# A nanobody against a bacterial molybdenum-pterin-binding protein

Our starting design is a nanobody that sits across a loop of a bacterial molybdenum-pterin-binding protein and the helices beside it.

The target sequence: MRYQIKYKVWLEKDGEIIMGLGREKLLKEIQKQGSISKAAKELGISYKKAWSFLKAMEKRLGTKLVETKRGGEKGGGAVLTEEAQKLIKEFEKLVKRFEGVKKRAESNG

The starting nanobody: QVQLVESGGGLVQAGGSLRLSCAASGSDISKYRTGWYRQAPGKQRELVAAINSLGWIAYADSVKGRFTLSRDNAKNTVYLQMNSLKPEDTAVYYCNVFNGDDYWGQGTQVTVSS

Modelled complex:
């Protein structure tokens, strides 16, 4: 039988989502653009939505994921914290393991 | 209401050590990012070290290998062991708790003489 295996993986803390593919893309785009506003635009979501995702993640994790630059401008300079970079790295490590399992299972079939 | 009380600051000679303490009340710091920021005259406040509910610790590059952050959940207290102090470490050090909003202590002065 020939079929493709699909999977989804996300992380939860106390029953609430703290990381998934969409949230990872948001963090990575913020890092690339240096701006939450520009990252939201590149991902095709509103600034309000991007901010909402980010704030929910921070609250659920009990940590800061983005440091904003002084000056107070909307969507001004933004950098990922070390915690955000670690979260991305750990999530990618898990996804890579799941991808390996998928490929082995598809190879054996 | 979250209250943060810092202690342990002072004057120390370059190469010396200090240990800062921050006792929290009104909030369980094991659930939130807690740590230290510092501000030197004429400079903006910057991260020194922070620990979150997962036990992950972040350090500023300028202090890695010299400063050690630790947390005692039973005492609701966070500590910053500062070794090999340099004059550029001179600043007011602020305890911080982040639960979506930042809460700050009054600050404690650290002065490192050459």
């Amino acid at each position: 039988m020939r079929y493709q295996i699909k999977y989804k993986v996300w992380l939860e803390k106390d029953g609430e989502i703290i990381m998934g593919l969409g949230r990872e893309k948001l963090l990575k785009e913020i890092q690339k653009q240096g701006s939450i506003s520009k990252a939201a635009k590149e991902l095709g979501i509103s600034y309000k939505k991007a901010w909402s995702f980010l704030k929910a993640m921070e609250k659920r994790l009990g940590t800061k994921l983005v440091e904003t630059k002084r000056g107070g401008e909307k969507g001004g300079g933004a950098v990922l914290t070390e915690e955000a970079q670690k979260l991305i790295k750990e999530f990618e490590k898990l996804v890579k393991r799941f991808e390996g399992v998928k490929k082995r299972a598809e190879s054996n079939g | 209401q979250v209250q943060l009380v810092e202690s342990g600051g002072g004057l120390v000679q370059a190469g010396g050590s200090l240990r800062l303490s921050c006792a929290a009340s009104g909030s369980d710091i094991s659930k939130y990012r807690t740590g230290w920021y510092r501000q030197a005259p004429g400079k903006q406040r910057e991260l020194v070290a922070a620990i979150n509910s997962l036990g992950w610790i972040a350090y500023a590059d300028s202090v890695k290998g010299r400063f050690t952050l630790s947390r005692d959940n039973a005492k609701n207290t966070v500590y910053l062991q500062m070794n090999s102090l340099k004059p550029e470490d001179t600043a007011v050090y602020y305890c911080n708790v982040f639960n979506g909003d930042d809460y700050w202590g009054q600050g404690t002065q650290v002065t490192v003489s050459s």

Numbering runs sequentially along each chain, with no antibody scheme. Every verdict on binding comes from a predicted interface, and the structures too are computed, not measured.

The target's loop runs through Gly62, Thr63 and Lys64. The binder meets it with Arg33 from CDR1, Asn52 from CDR2, and Phe98 and Asp102 from CDR3. To one side, the binder's Trp56 lies against a target helix at Glu83, Lys86 and Leu87, while its framework Tyr37 hydrogen-bonds to the target's Glu67. Mutations are always in the binder, and this design is our first lead.

1. With glutamate in place of Phe98, predicted binding is impaired. The phenylalanine packs against the target's Glu58, Thr63 and Lys64, whereas the variant cannot be placed reliably. Giving up a ring and bringing a negative charge near Glu58 are both plausible costs.

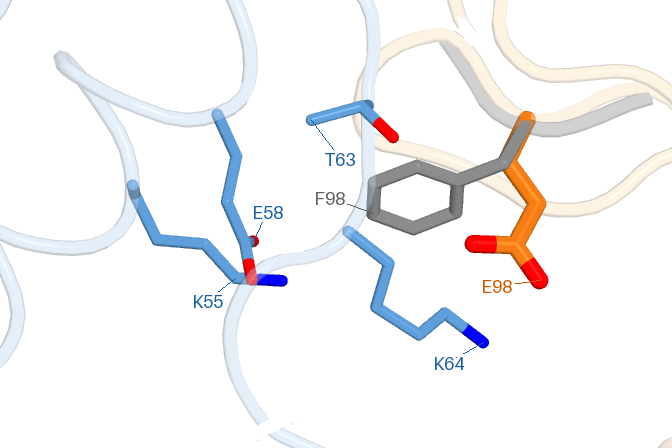
Glutamate in place of Phe98, overlaid on the earlier pose near target Lys55, Glu58, Thr63 and Lys64, with the old side chain gray, the new one orange and the target blue. Dashes in these pictures mark polar contacts in a single prediction; the description keeps to bonds found in a majority of the models.

2. Glutamate in place of Asn52, with tyrosine in place of Asp102, leaves a weaker predicted binder. Asn52 rests on the target's Thr63, and Asp102 forms a salt bridge with its Lys64. Tyrosine cannot supply that charge, but with no dependable pose we cannot apportion the loss.

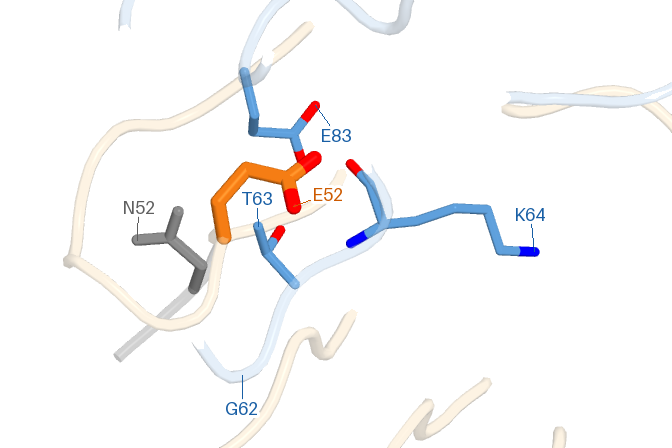
Glutamate in place of Asn52, overlaid on the earlier pose beside target Thr63 and Glu83.

3. Methionine in place of Ile57, with glycine in place of Phe98, hinders modelled binding. Ile57, in CDR2, has no lasting contact with the target, while glycine removes the whole ring at 98. The pose becomes uncertain, and lost packing is the likelier cause.

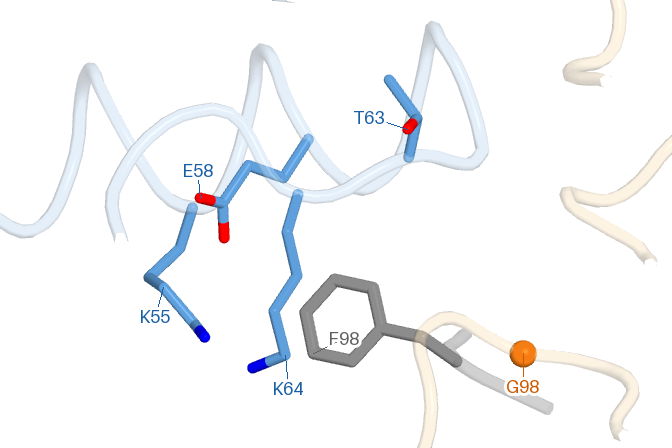
Glycine in place of Phe98, with target Glu58, Thr63 and Lys64.

4. With tyrosine in place of Arg33 and arginine in place of Trp56, the predicted interaction loses strength against the current lead. Arg33 forms salt bridges with the target's Glu67 and Glu83, and Trp56 covers the neighbouring helix. No clear pose emerges, and losing either the charge or the broad ring could explain it.

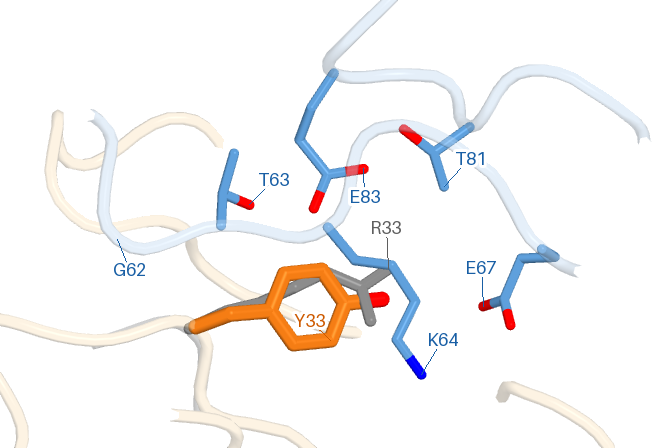
Tyrosine in place of Arg33, overlaid on the earlier pose near target Glu67 and Glu83.

5. Next comes methionine in place of Tyr32, with glycine in place of Ser53, and predicted affinity is greatly improved. Position 32, in CDR1, only grazes the target's Gly62 before and after. Ser53 hydrogen-bonds to the backbone of the target's Leu61, whereas Gly53 bonds backbone to backbone with Gly62. Glycine may let the chains fit more closely, though neither mutation is tested alone. Both carry forward in the new lead.

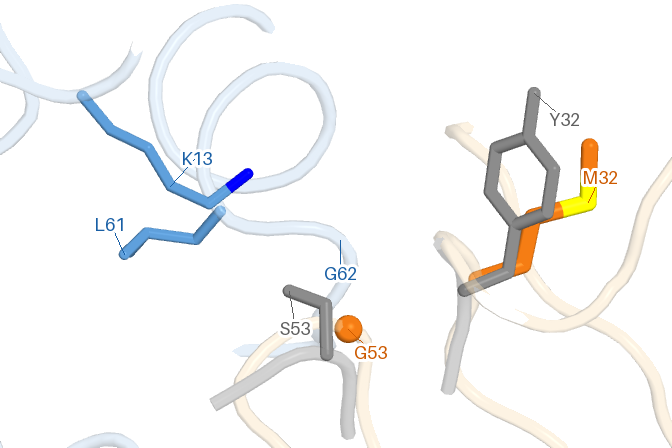
Glycine in place of Ser53 and methionine in place of Tyr32, with target Leu61 and Gly62.

6. We try serine in place of both Asn52 and Gly53, and binding drops sharply in the model. In the current lead, these residues hydrogen-bond to the target's Thr63 and Gly62, respectively. The variant finds no settled position, perhaps because serine is too short at 52, too bulky at 53, or both.

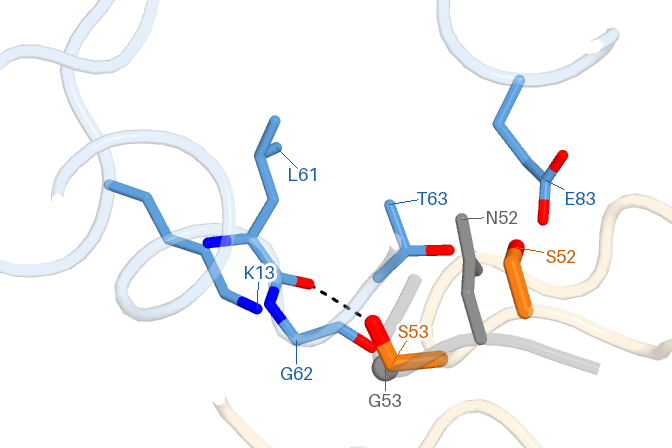
Serine in place of Gly53 and Asn52, with target Leu61, Gly62 and Thr63.

7. With leucine in place of Met32 and proline in place of Asp102, predicted binding is severely impaired. Met32 only brushes the target, but Asp102 pairs with the target's Lys64. Proline removes that charge and constrains the CDR3 backbone, making it the stronger suspect, although the pose is too uncertain to tell.

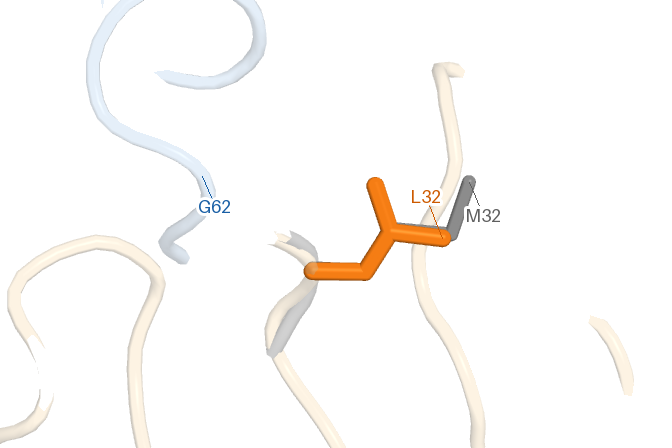
Leucine in place of Met32, overlaid on the earlier pose beside target Gly62.

8. Glutamate in place of Asp102 leaves a much weaker predicted binder. Yet the salt bridge to the target's Lys64 survives, so the contacts do not explain the loss. The extra methylene may alter the geometry or add flexibility. Keeping a charge pair evidently need not keep the predicted affinity.

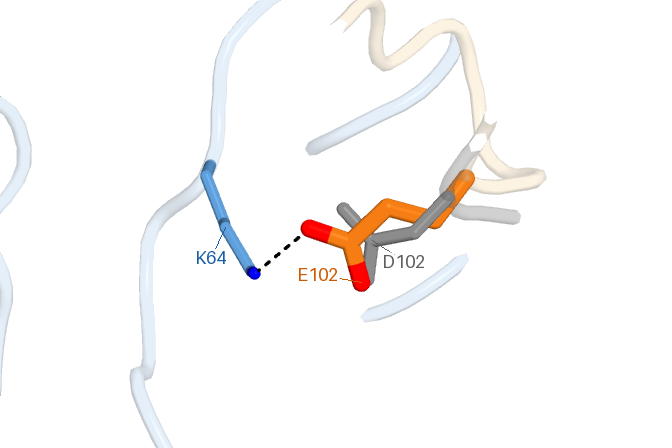
Glutamate in place of Asp102, with target Lys64.

9. Glutamate in place of Tyr59, with isoleucine in place of Phe98, greatly hinders modelled binding. Tyr59, in CDR2, lightly touches the target's Glu82, which could repel another acid. Isoleucine stays hydrophobic but lacks the flat face that Phe98 lays on the target. Either could account for the absence of a reliable pose.

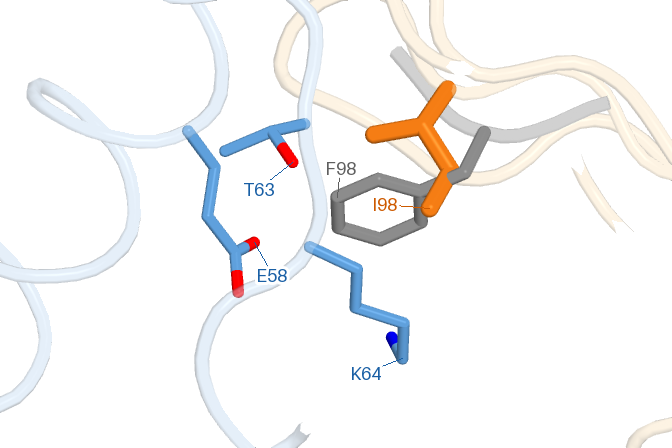
Isoleucine in place of Phe98, with target Glu58, Thr63 and Lys64.

10. With tyrosine in place of Phe98, the predicted interaction gains strength over the current lead. The ring still packs on the target's Glu58, Thr63 and Lys64, and now there is a hydrogen bond to Glu58. Only a hydroxyl has been added, so that bond is the natural explanation. Tyr98 joins Met32 and Gly53 in the lead.

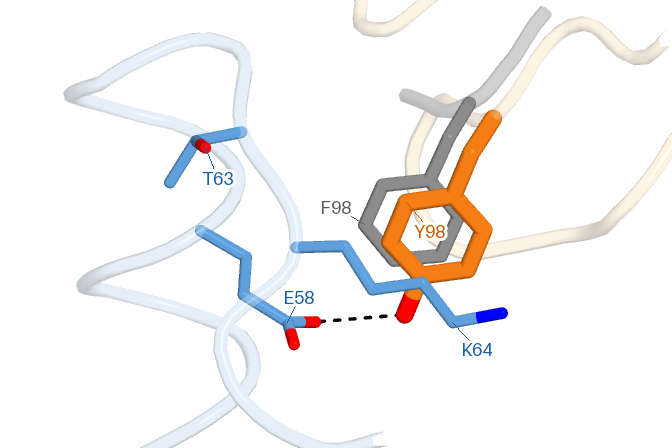
Tyrosine in place of Phe98, with target Glu58, Thr63 and Lys64.

11. Now we have tryptophan in place of Leu54 and glutamate in place of Asp102, and predicted affinity worsens. Leu54, in CDR2, packs on the target's Lys13 and Leu61, and tryptophan also reaches its Ile18. Glu102 again keeps the salt bridge. Since that mutation was costly alone, we cannot conclude that the tryptophan does harm.

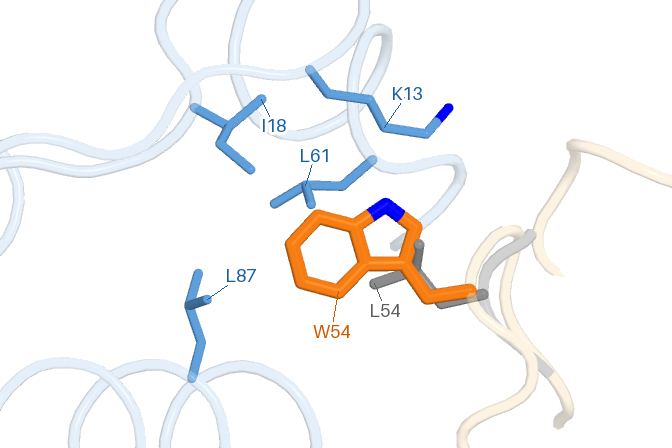
Tryptophan in place of Leu54, with target Lys13, Ile18, Leu61 and Leu87.

12. We try glutamate in place of Leu54 and asparagine in place of Asp102, and modelled binding falls steeply. The first puts a charge where leucine lay against the target's hydrophobic Leu61, and the second neutralizes the partner of the target's Lys64. Both may matter, but the variant has no trustworthy pose to inspect.

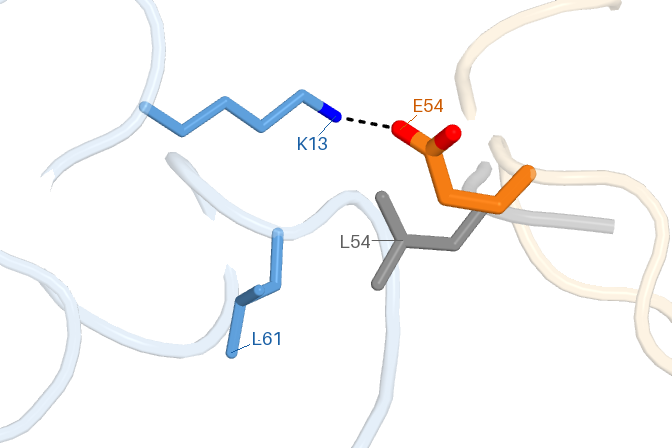
Glutamate in place of Leu54, with target Lys13 and Leu61.

13. With tyrosine in place of Arg33, this time alone, predicted binding is badly impaired. Arginine bonds through its backbone to the target's Gly62, lies along Thr63 and Lys64, and pairs with Glu67 and Glu83. The tyrosine variant has no convincing placement, which suggests that this acidic patch needs a long, positive side chain.

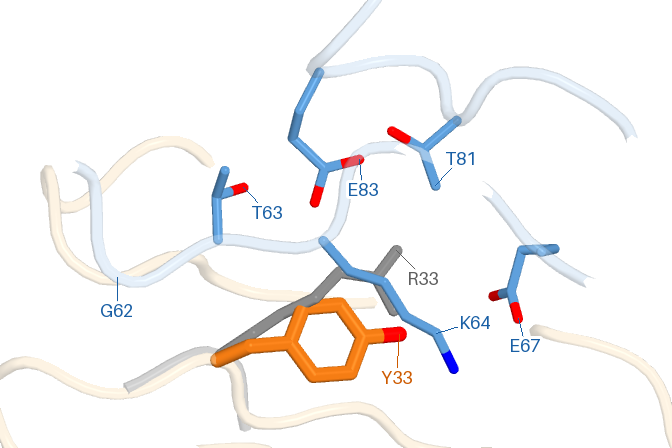
Tyrosine in place of Arg33, overlaid on the earlier pose among target Gly62, Thr63, Lys64, Glu67 and Glu83.

14. Phenylalanine in place of Asn52, with asparagine in place of Tyr98, leaves a far weaker predicted binder. Phenylalanine cannot make the side-chain hydrogen bond to the target's Thr63, and asparagine has no ring to pack against Glu58 and the loop. The pose is unresolved, and either mismatch could be responsible.

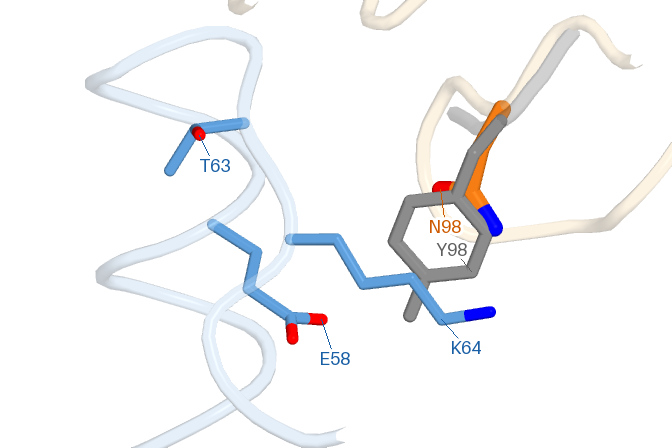
Asparagine in place of Tyr98, overlaid on the earlier pose near target Glu58, Thr63 and Lys64.

15. Histidine in place of Arg33, with tyrosine in place of Trp56, strongly hinders modelled binding. Histidine is shorter and mostly neutral, so it probably serves the target's Glu67 and Glu83 poorly. Tyrosine offers the helix less surface than tryptophan. Without a firm pose, we cannot separate the effects.

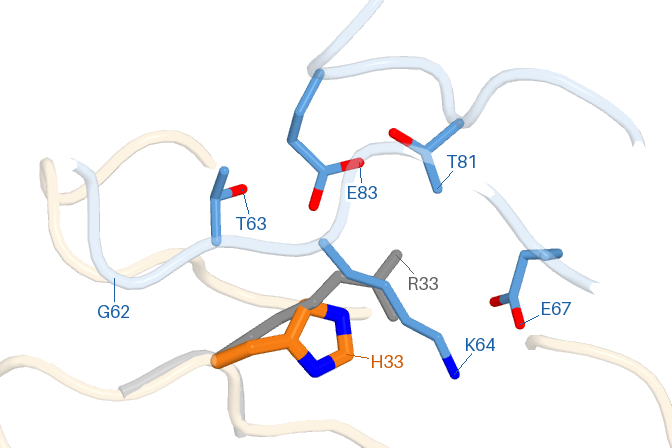
Histidine in place of Arg33, overlaid on the earlier pose near target Glu67 and Glu83.

16. With glutamine in place of Asn52 and aspartate in place of Tyr98, the predicted interaction loses much of its strength. Glutamine keeps the amide but may overshoot the target's Thr63. Aspartate gives up the ring and puts an acid where tyrosine bonded to the target's Glu58. The model offers no secure pose to check either idea.

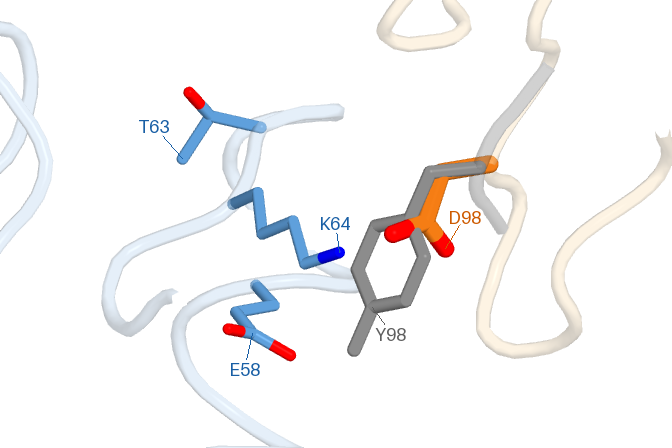
Aspartate in place of Tyr98, overlaid on the earlier pose near target Glu58, Thr63 and Lys64.

17. Next is arginine in place of Tyr59, with lysine in place of Asp101, and predicted affinity improves. Position 59 keeps a backbone hydrogen bond to the target's Glu82, and 101, in CDR3, has no stable contact either way. Salt bridges actually disappear, from the binder's Arg33 to the target's Glu67 and from the binder's own Lys64 to Glu82. So the contacts do not explain the gain, though added positive charge may suit the glutamates at this site. Both mutations enter the lead.

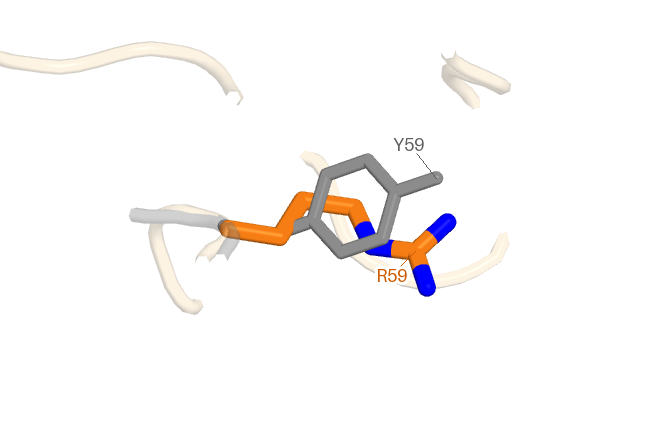
Arginine in place of Tyr59, with no target residue near enough to draw.

18. We try aspartate in place of Asn52 and alanine in place of Gly53, and binding drops sharply in the model. The hydrogen bonds to the target's Thr63 and Gly62 persist, and alanine adds packing on Gly62. But Asp52 sits near the target's Glu83, and the binder's Arg33, while regaining Glu67, comes close to the target's Lys64. Repulsion between like charges, or crowding by the new methyl, may be the cost.

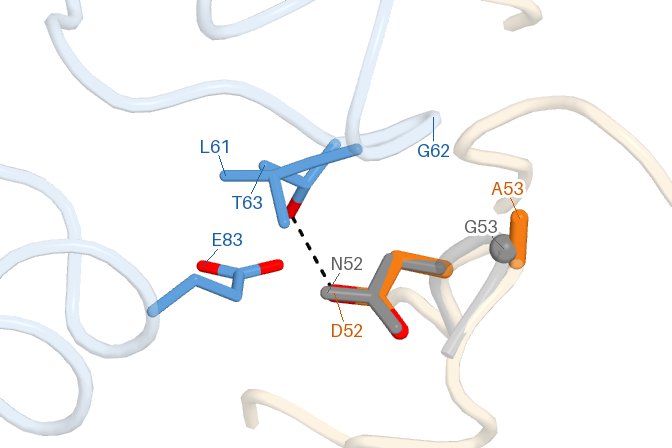
Aspartate in place of Asn52 and alanine in place of Gly53, with target Leu61, Gly62, Thr63 and Glu83.

The best design is therefore variant 17, carrying Met32, Gly53, Arg59, Tyr98 and Lys101. It has a confidently modelled interface and is predicted to bind far better than the start.

Its sequence: QVQLVESGGGLVQAGGSLRLSCAASGSDISKMRTGWYRQAPGKQRELVAAINGLGWIARADSVKGRFTLSRDNAKNTVYLQMNSLKPEDTAVYYCNVYNGKDYWGQGTQVTVSS

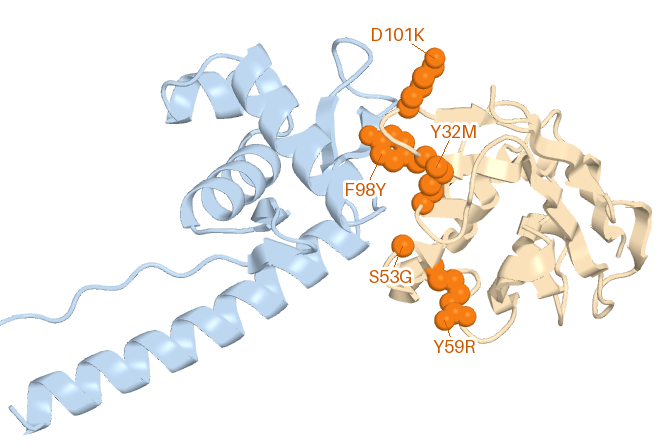
The final complex, with the target pale blue, the binder pale orange and the side chains that differ from the start as orange spheres.

So what does this target want? The predictions favor a close fit along its loop from Gly62 to Lys64. On the binder, that means arginine at 33, paired with the target's Glu83, and aspartate at 102, paired with its Lys64. Position 98 favors an aromatic ring, best of all tyrosine, which in the final design hydrogen-bonds to the target's Lys55 and Glu58.

In CDR2, the favored designs have Asn52 bonding to the target's Thr63 and Gly53 against its Gly62. They keep hydrophobic Leu54 on the target's Leu61, and broad Trp56 on the helix bearing Lys86 and Leu87. These preferences are less certain because they come from paired mutations, as does the possible benefit of positive charge at 59 and 101.

The predictions argue against losing the ring at 98, replacing Arg33 with an aromatic, lengthening Asp102 or, more tentatively, setting acids beside the target's Glu58, Glu82 and Glu83.